# Shaping a nanobody against a histidine kinase

The target is a histidine kinase, and the sequence used here may be a single domain of it. The site is a surface where helices, strands and a connecting loop come together, offering a binder exposed backbone as well as hydrophobic and charged side chains.

Target sequence: MRLSPRIVIIDDERSVRSGLSNLLQSEGYDSDAFDSAEAFLHNESALSDASLLIIDIKLKGMSGLDLYRRVAQLCAPPPVIFISGHEDENLSRYAPEFGGVTLLRKPIKIETLLEQIRRELSV

Starting binder, a nanobody of 117 residues: QLQLVESGGGLVQAGGSMRLSCAASGSIINVLMGWHRQAPGKQRELVAAIEDDGAIYDDSVKGRFTISRDNTKNTVYLQMNSLKVEDTAVYYCARWEERNYRVYVYWGQGTQVTVSS

Backbone model:
Amino acid sequence: MRLSPRIVIIDDERSVRSGLSNLLQSEGYDSDAFDSAEAFLHNESALSDASLLIIDIKLKGMSGLDLYRRVAQLCAPPPVIFISGHEDENLSRYAPEFGGVTLLRKPIKIETLLEQIRRELSV
Amino acid sequence: QLQLVESGGGLVQAGGSMRLSCAASGSIINVLMGWHRQAPGKQRELVAAIEDDGAIYDDSVKGRFTISRDNTKNTVYLQMNSLKVEDTAVYYCARWEERNYRVYVYWGQGTQVTVSS
């Protein structure tokens, strides 16, 4: 029996991963968290099991934007929420393939995040 | 609806100069505007972008290209100096908007720039 949507968090900051995981659990979602794009990609079931990806644009190694490009090459991506800091205003943000994506800027308001999660998961 | 119309493209010899214009149908005040280019067989790539007083440039054009704007005419310009054959591409004007936490990108139809050796 399927109980809840699975939300995957990709963010290199431990406090963000822990905080988001706790928030999602308290709201009745399942979650997985990865500290890098590479770790996420090496997990054979993480992408296929995901109902939603929350991706920090600024990651160690492969960026969150490069991760999205890689996912789109593999399959039709699940819904994505990008998380952006002030320093994430860089050239790759303005690439054509990012039109139509959800973008939240730090600091993340919890109520806004939950609203966008509900929007992305409604069918 | 919202329209972006590029002009100023054409044929130019290497080392020459050319100025592109992008006329927007609406206000560009506080709007992120930019120029992208797409060479045959390549992905569209950022050339320059401008928001208010700040501009950024791709490394390949820094020092040669200058983006500017005239808010009273809702027009963005790209001054291209010291043109190289590798600058040959279709140049697109772009406008980014954020609404309801989504990013939307609006494109012009493009203007061809051809740099001959």
């Amino acid at each position: 029996m399927r109980l809840s949507p699975r939300i995957v968090i990709i963010d290199d900051e431990r406090s963000v991963r822990s905080g988001l995981s706790n928030l999602l659990q308290s709201e009745g979602y399942d979650s997985d968290a990865f500290d890098s794009a590479e770790a996420f990609l090496h997990n054979e079931s993480a992408l296929s099991d995901a109902s939603l990806l929350i991706i920090d644009i600024k990651l160690k190694g492969m960026s969150g934007l490069d991760l999205y490009r890689r996912v789109a090459q593999l399959c039709a991506p699940p819904p994505v929420i990008f998380i952006s800091g002030h320093e994430d205003e860089n050239l790759s943000r303005y690439a054509p393939e990012f039109g139509g994506v959800t973008l939240l800027r730090k600091p993340i308001k919890i109520e806004t995040l939950l609203e966008q999660i509900r929007r992305e998961l409604s069918v | 609806q919202l329209q972006l119309v590029e002009s100023g493209g054409g044929l130019v010899q290497a080392g020459g100069s050319m100025r592109l214009s992008c006329a927007a149908s609406g206000s560009i005040i506080n709007v992120l505007m930019g120029w992208h280019r797409q060479a045959p067989g390549k992905q569209r790539e950022l050339v320059a972008a401008i928001e208010d007083d700040g501009a950024i440039y791709d490394d390949s054009v820094k020092g040669r290209f200058t983006i500017s704007r005239d808010n009273t005419k809702n027009t963005v310009y790209l001054q291209m100096n010291s043109l190289k054959v590798e600058d040959t591409a279709v140049y697109y004007c772009a406008r980014w908007e954020e609404r309801n936490y989504r990013v939307y990108v609006y494109w012009g139809q493009g203007t061809q720039v051809t740099v001959s050796s």

All structures here are computed, and every verdict on binding comes from a prediction rather than a measurement. Residues are numbered sequentially along each chain, without an antibody numbering scheme.

In the starting model, the nanobody's third binding loop, CDR3, pairs its backbone with the target strand around Val101 and Leu103. Nearby, binder Leu32, His36 and Trp96 gather around target Tyr94, while framework residues Arg44 and Trp107 rest against target Pro96. Each mutant is made from, and compared with, the best design so far, called the incumbent. All swaps are in the binder.

## CDR3 along the target's strand

The first mutant, p.Trp96Tyr/p.Arg102Gln, is predicted to destabilize the complex severely. In the incumbent, Trp96 leans on target Tyr94, while Arg102 forms a salt bridge with target Glu120 and lies against the similarly charged Arg119. The swaps shrink an aromatic ring and remove a positive charge. The mutant cannot be placed reliably on the target, so its new contacts are unknown, and the starting design stays.

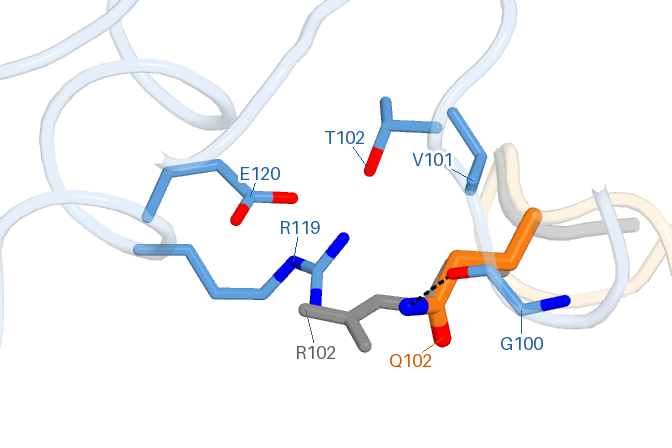
The p.Arg102Gln swap near target Arg119 and Glu120, with the old side chain gray, the new one orange and the target's residues blue. Throughout, dashed lines are the polar contacts of just the one model drawn; the text counts only contacts that most of the models share.

With p.Val103Ala/p.Val105Leu, the modelled interface deteriorates sharply. Binder Val103 makes backbone hydrogen bonds with target Gly100 and Val101 and rests on target Leu103, whereas binder Val105 only grazes target Gly99. No dependable binding arrangement emerges. Alanine offers less hydrophobic surface and favors a strand less than valine does, but its effect cannot be separated from that of the bulkier leucine.

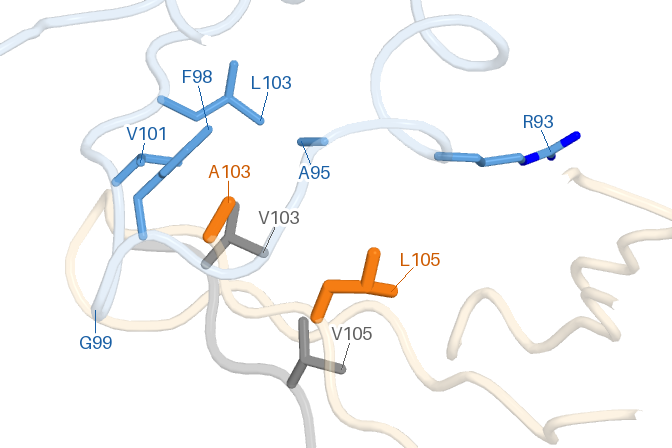
The p.Val103Ala/p.Val105Leu swaps beside target Gly99, Val101 and Leu103.

The p.Trp96Gln/p.Arg102Gly mutant ranks far worse than the incumbent. Glutamine replaces the ring that meets target Tyr94, and glycine removes the side chain that reaches target Glu120 while making the loop more flexible. The model leaves the binder's position uncertain, and either swap could be responsible.

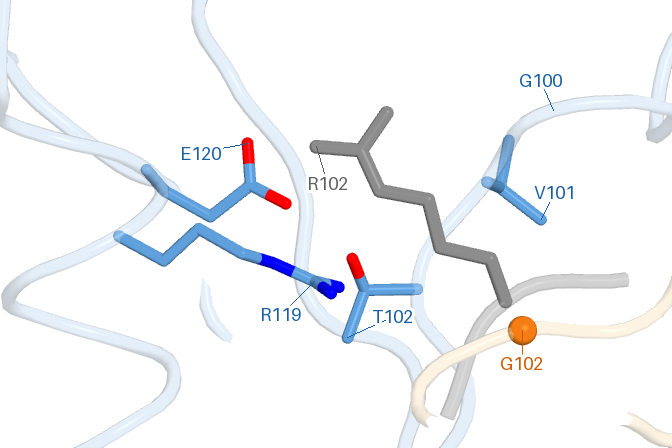
The p.Arg102Gly swap, overlaid on the earlier design's pose, near target Arg119 and Glu120.

## The edge of CDR2

For p.Tyr57Asp/p.Asp58Ile, the predicted effect is roughly neutral. Neither CDR2 position keeps a steady contact with the target, before or after, which probably explains why such different chemistry is tolerated. Binder Arg102 picks up a contact with target Val101 to no evident benefit, and the swaps are not carried forward.

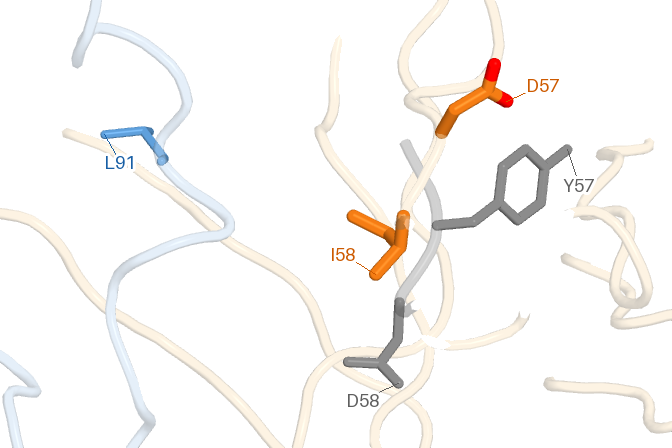
The p.Tyr57Asp/p.Asp58Ile swaps, drawn with target Leu91.

## CDR3 between strand and helix

The modelled interaction gets much weaker with p.Tyr101His/p.Arg102Tyr. Binder Tyr101 pairs its backbone with target Leu103 and lays its ring against target Leu104, Thr112 and Gln116. Histidine has less surface to cover that patch, and tyrosine at binder position 102 cannot form a salt bridge. Both are plausible costs, though there is no trustworthy pose in which to check them.

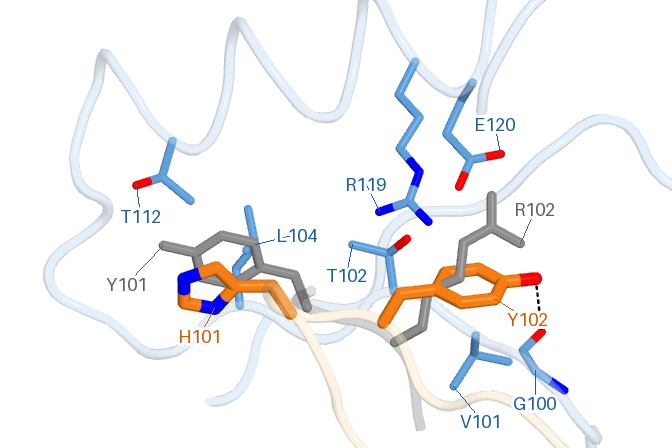
The p.Tyr101His/p.Arg102Tyr swaps among target Leu104, Thr112, Arg119 and Glu120.

On its own, p.Arg102Asn has a strongly negative predicted effect. Changing just this residue is enough to leave the binder without a well-defined placement. Asparagine is polar but short and neutral, which suggests that the site needs arginine's charge, its reach toward target Glu120, or both.

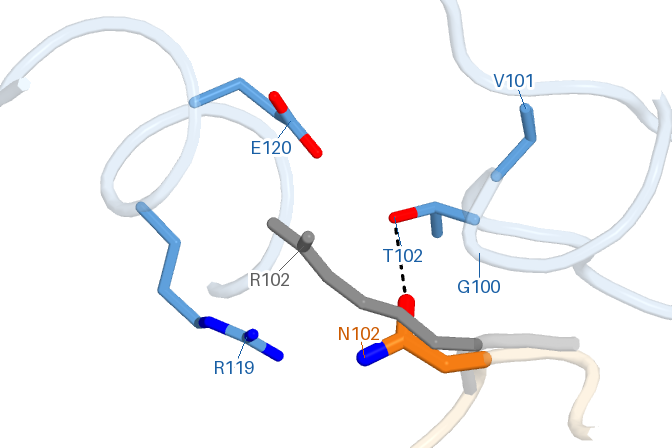
The p.Arg102Asn swap near target Thr102, Arg119 and Glu120.

Next, p.Tyr101Met/p.Val103Pro is predicted to destabilize the complex greatly. Methionine gives up the flat ring that covers target Leu104. Proline has no backbone NH to donate, so it would be expected to disrupt the pairing with target Gly100 and Val101. This remains an inference, since the swaps come together and the mutant does not dock convincingly.

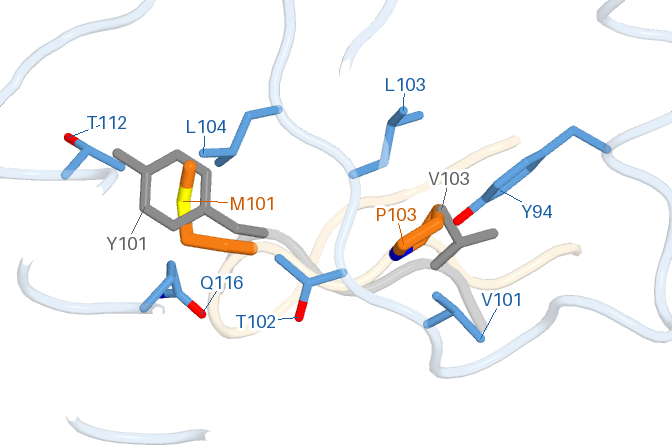
The p.Tyr101Met/p.Val103Pro swaps alongside target Val101, Leu103, Leu104 and Gln116.

The single swap p.Arg102Phe ranks far worse. Phenylalanine has the bulk to lie against target Arg119 and avoids its charge repulsion, yet offers no positive charge to target Glu120. Again the model finds no reliable arrangement, so size alone does not seem to substitute for arginine.

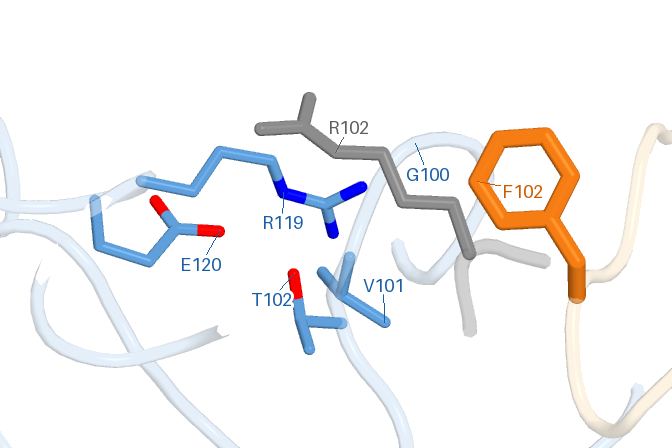
The p.Arg102Phe swap, superimposed on the earlier design's pose, beside target Arg119 and Glu120.

With p.Val103Ile/p.Tyr104Asp, the modelled interface deteriorates badly. Isoleucine adds just one carbon next to target Leu103, and binder Tyr104 has no lasting target contact to lose, so the contacts do not readily explain why the binding mode becomes uncertain. Crowding at binder position 103 is possible, as is a change in loop shape caused by the aspartate.

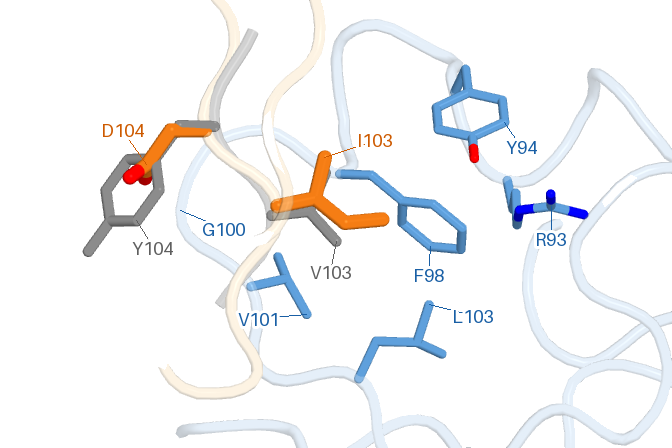
The p.Val103Ile/p.Tyr104Asp swaps near target Phe98, Gly100, Val101 and Leu103.

## Around target Arg105 and Tyr94

The predicted effect of p.Glu98Leu/p.Arg102Trp is large and negative. In the incumbent's CDR3, Glu98 forms a salt bridge with target Arg105, as Arg102 does with target Glu120. Hydrophobic side chains can supply neither interaction, and the mutant's position is unresolved. Judging from the single swaps at binder position 102, losing the arginine could be enough.

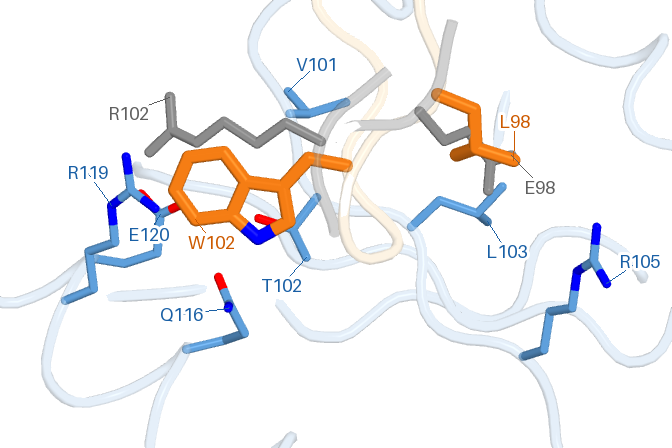
The p.Glu98Leu/p.Arg102Trp swaps with target Leu103, Arg105, Arg119 and Glu120.

The modelled interaction gets weaker with p.Glu98Phe. The new ring settles against target Leu103, but the salt bridge to target Arg105 disappears. Apparently this hydrophobic contact does not repay the loss, and the starting design is still the incumbent.

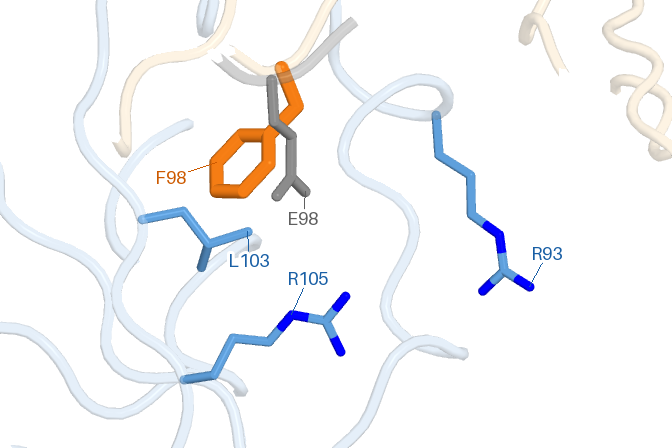
The p.Glu98Phe swap beside target Arg93, Leu103 and Arg105.

The p.Trp96Gln/p.Glu98Leu mutant is predicted to stabilize the complex greatly, and it becomes the incumbent. Binder Gln96 still touches target Tyr94, as tryptophan does, and adds hydrogen bonds to the backbone of target Arg93 and Ala95. Its amide can both donate and accept, which suits an exposed stretch of backbone. Binder Leu98 gives up the salt bridge but lies against both target Leu103 and Arg105, whereas phenylalanine reaches only Leu103.

The binder also shifts. Its Leu32 now reaches target Asn90, and its His36 gains a hydrogen bond and close contact with target Tyr94, while its Asn100 loses a backbone hydrogen bond to target Arg119. Neither swap is tested alone, so the credit belongs to the pair. Each appears earlier alongside a replacement of binder Arg102, which probably masks any benefit there.

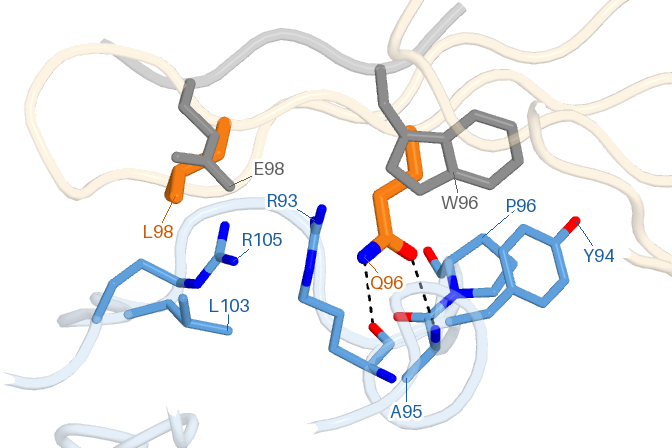
The p.Trp96Gln/p.Glu98Leu swaps among target Arg93, Tyr94, Ala95, Leu103 and Arg105.

## Around target Asn90 and Leu91

Against this new incumbent, p.Leu32Tyr/p.Gln96Met ranks far worse. Binder Leu32, in CDR1, nestles among target Asn90, Leu91, Arg93 and Tyr94, but tyrosine meets Ser92 instead. Methionine touches target Leu91, Ala95 and Phe98 without glutamine's hydrogen bonds. The pose moves, and the binder's His36 and Leu46 lose contacts with target Tyr94. Together the swaps seem to undo the fit around that tyrosine, and both are dropped.

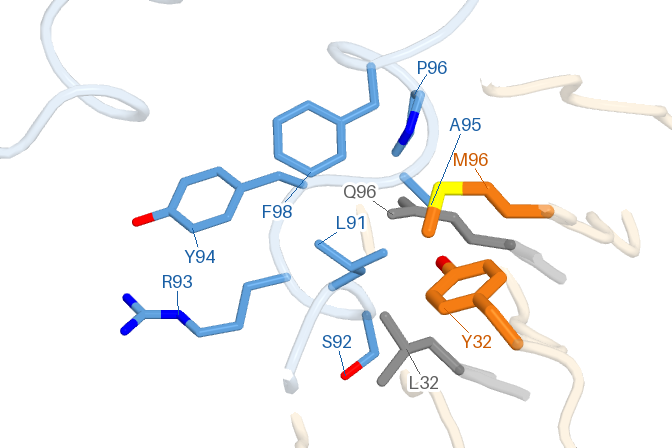
The p.Leu32Tyr/p.Gln96Met swaps near target Leu91, Ser92, Tyr94, Ala95 and Phe98.

With p.Glu51His, in CDR2, the modelled interface improves. Histidine keeps glutamate's close contact with target Asn90 and Leu91 but not its hydrogen bond to Asn90, which now bonds to binder Asp53. A compact ring may suit this spot, and removing a nearby negative charge may help Asp53 settle. Binder Arg102 also stops resting against target Arg119. His51 is carried forward with Gln96 and Leu98.

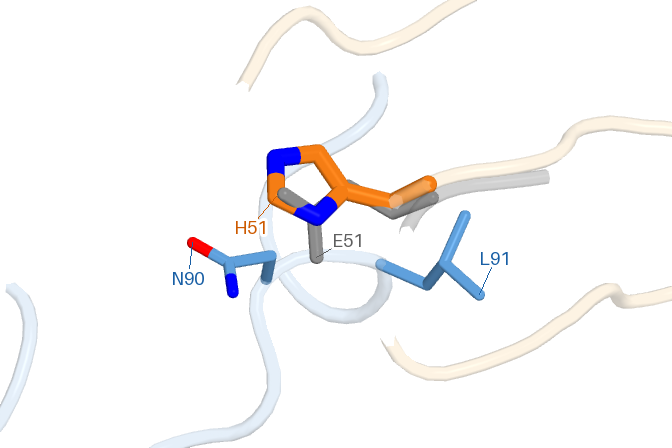
The p.Glu51His swap beside target Asn90 and Leu91.

For p.Leu32Val, the predicted effect is strongly negative. Valine still touches target Asn90 and Tyr94 but no longer reaches Leu91 or Arg93. The hydrogen bond to target Asn90 passes from binder Asp53 to His51, and binder Ala94 loses touch with target Pro96. Since the swap comes alone and keeps the position hydrophobic, leucine's extra reach is the likely difference. Leu32 stays.

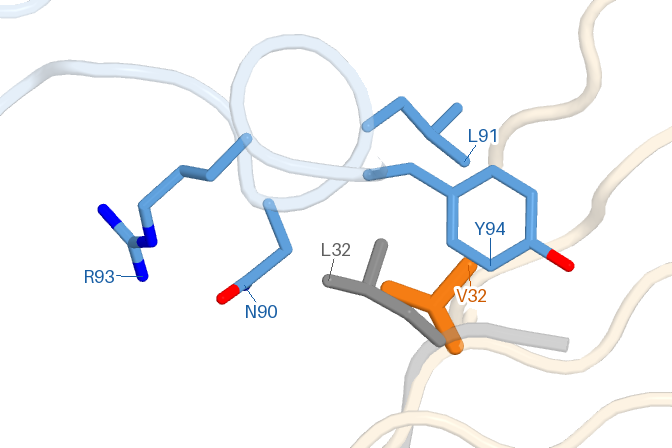
The p.Leu32Val swap among target Asn90, Leu91, Arg93 and Tyr94.

## CDR1 and CDR3 across the site

The modelled interaction gets far weaker with p.Leu32Lys/p.Tyr101Lys. Flexible, charged side chains replace the binder's leucine beside target Arg93 and its ring over target Leu104. Burying those charges would probably be costly, and Arg93 might repel the nearby lysine, but no credible pose is available to show this.

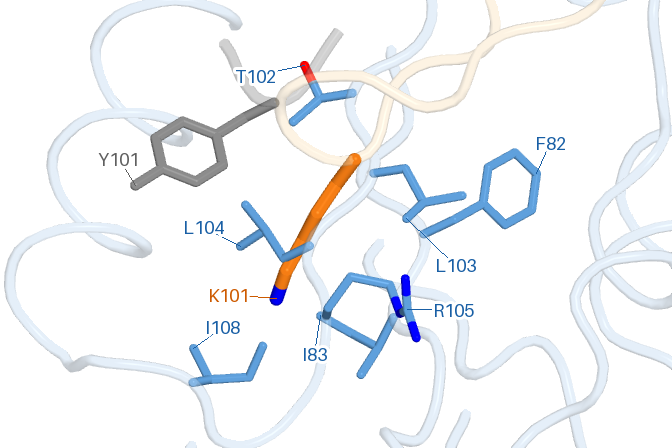
The p.Tyr101Lys swap, placed on the earlier design's pose, near target Leu103, Leu104 and Arg105.

The p.Leu32Ile/p.Tyr101Leu mutant ranks worse, leaving the incumbent in place. Isoleucine stays against target Arg93 and Tyr94 but loses Asn90 and Leu91, and binder Asp53 loses its hydrogen bond to Asn90. Binder Leu101 keeps the backbone pairing with target Leu103 and the contacts with Leu104 and Gln116, but misses Thr112. Both replacements cover less of the target, so either may contribute.

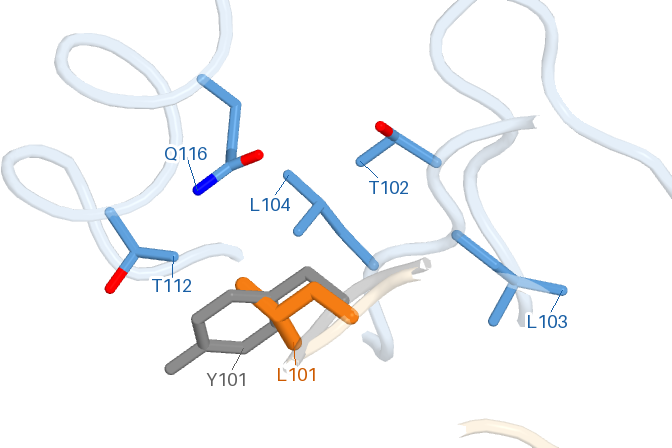
The p.Tyr101Leu swap with target Leu103, Leu104, Thr112 and Gln116.

## The whole interface

The best design overall is p.Glu51His/p.Trp96Gln/p.Glu98Leu, which ranks far better than the starting nanobody.

Its sequence: QLQLVESGGGLVQAGGSMRLSCAASGSIINVLMGWHRQAPGKQRELVAAIHDDGAIYDDSVKGRFTISRDNTKNTVYLQMNSLKVEDTAVYYCARQELRNYRVYVYWGQGTQVTVSS

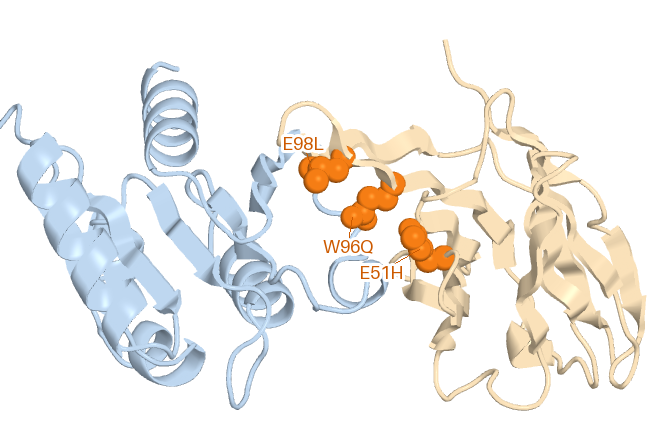
The whole final complex, with the target pale blue, the binder pale orange and the side chains that differ from the start as orange spheres.

The predictions favor a binder whose CDR3 pairs with the target strand through Tyr101 and Val103, with a broad ring at the first position and a compact, strand-forming side chain at the second, although both are changed only in double mutants. Between them, they favor the long, positive Arg102 facing target Glu120.

Around target Tyr94 and Pro96, they favor a hydrogen-bonding Gln96 combined with an aliphatic Leu98 toward the strand, supported by framework His36, Leu46 and Trp107. Leucine at binder position 32 and histidine at 51 cover target Asn90 and Leu91, while binder positions 57 and 58 appear to matter little.

The predictions argue most directly against replacing binder Arg102, shortening Leu32 or putting phenylalanine at 98. The paired swaps also suggest avoiding lysine at binder positions 32 and 101, proline in the paired strand, and changes that loosen the fit around target Tyr94.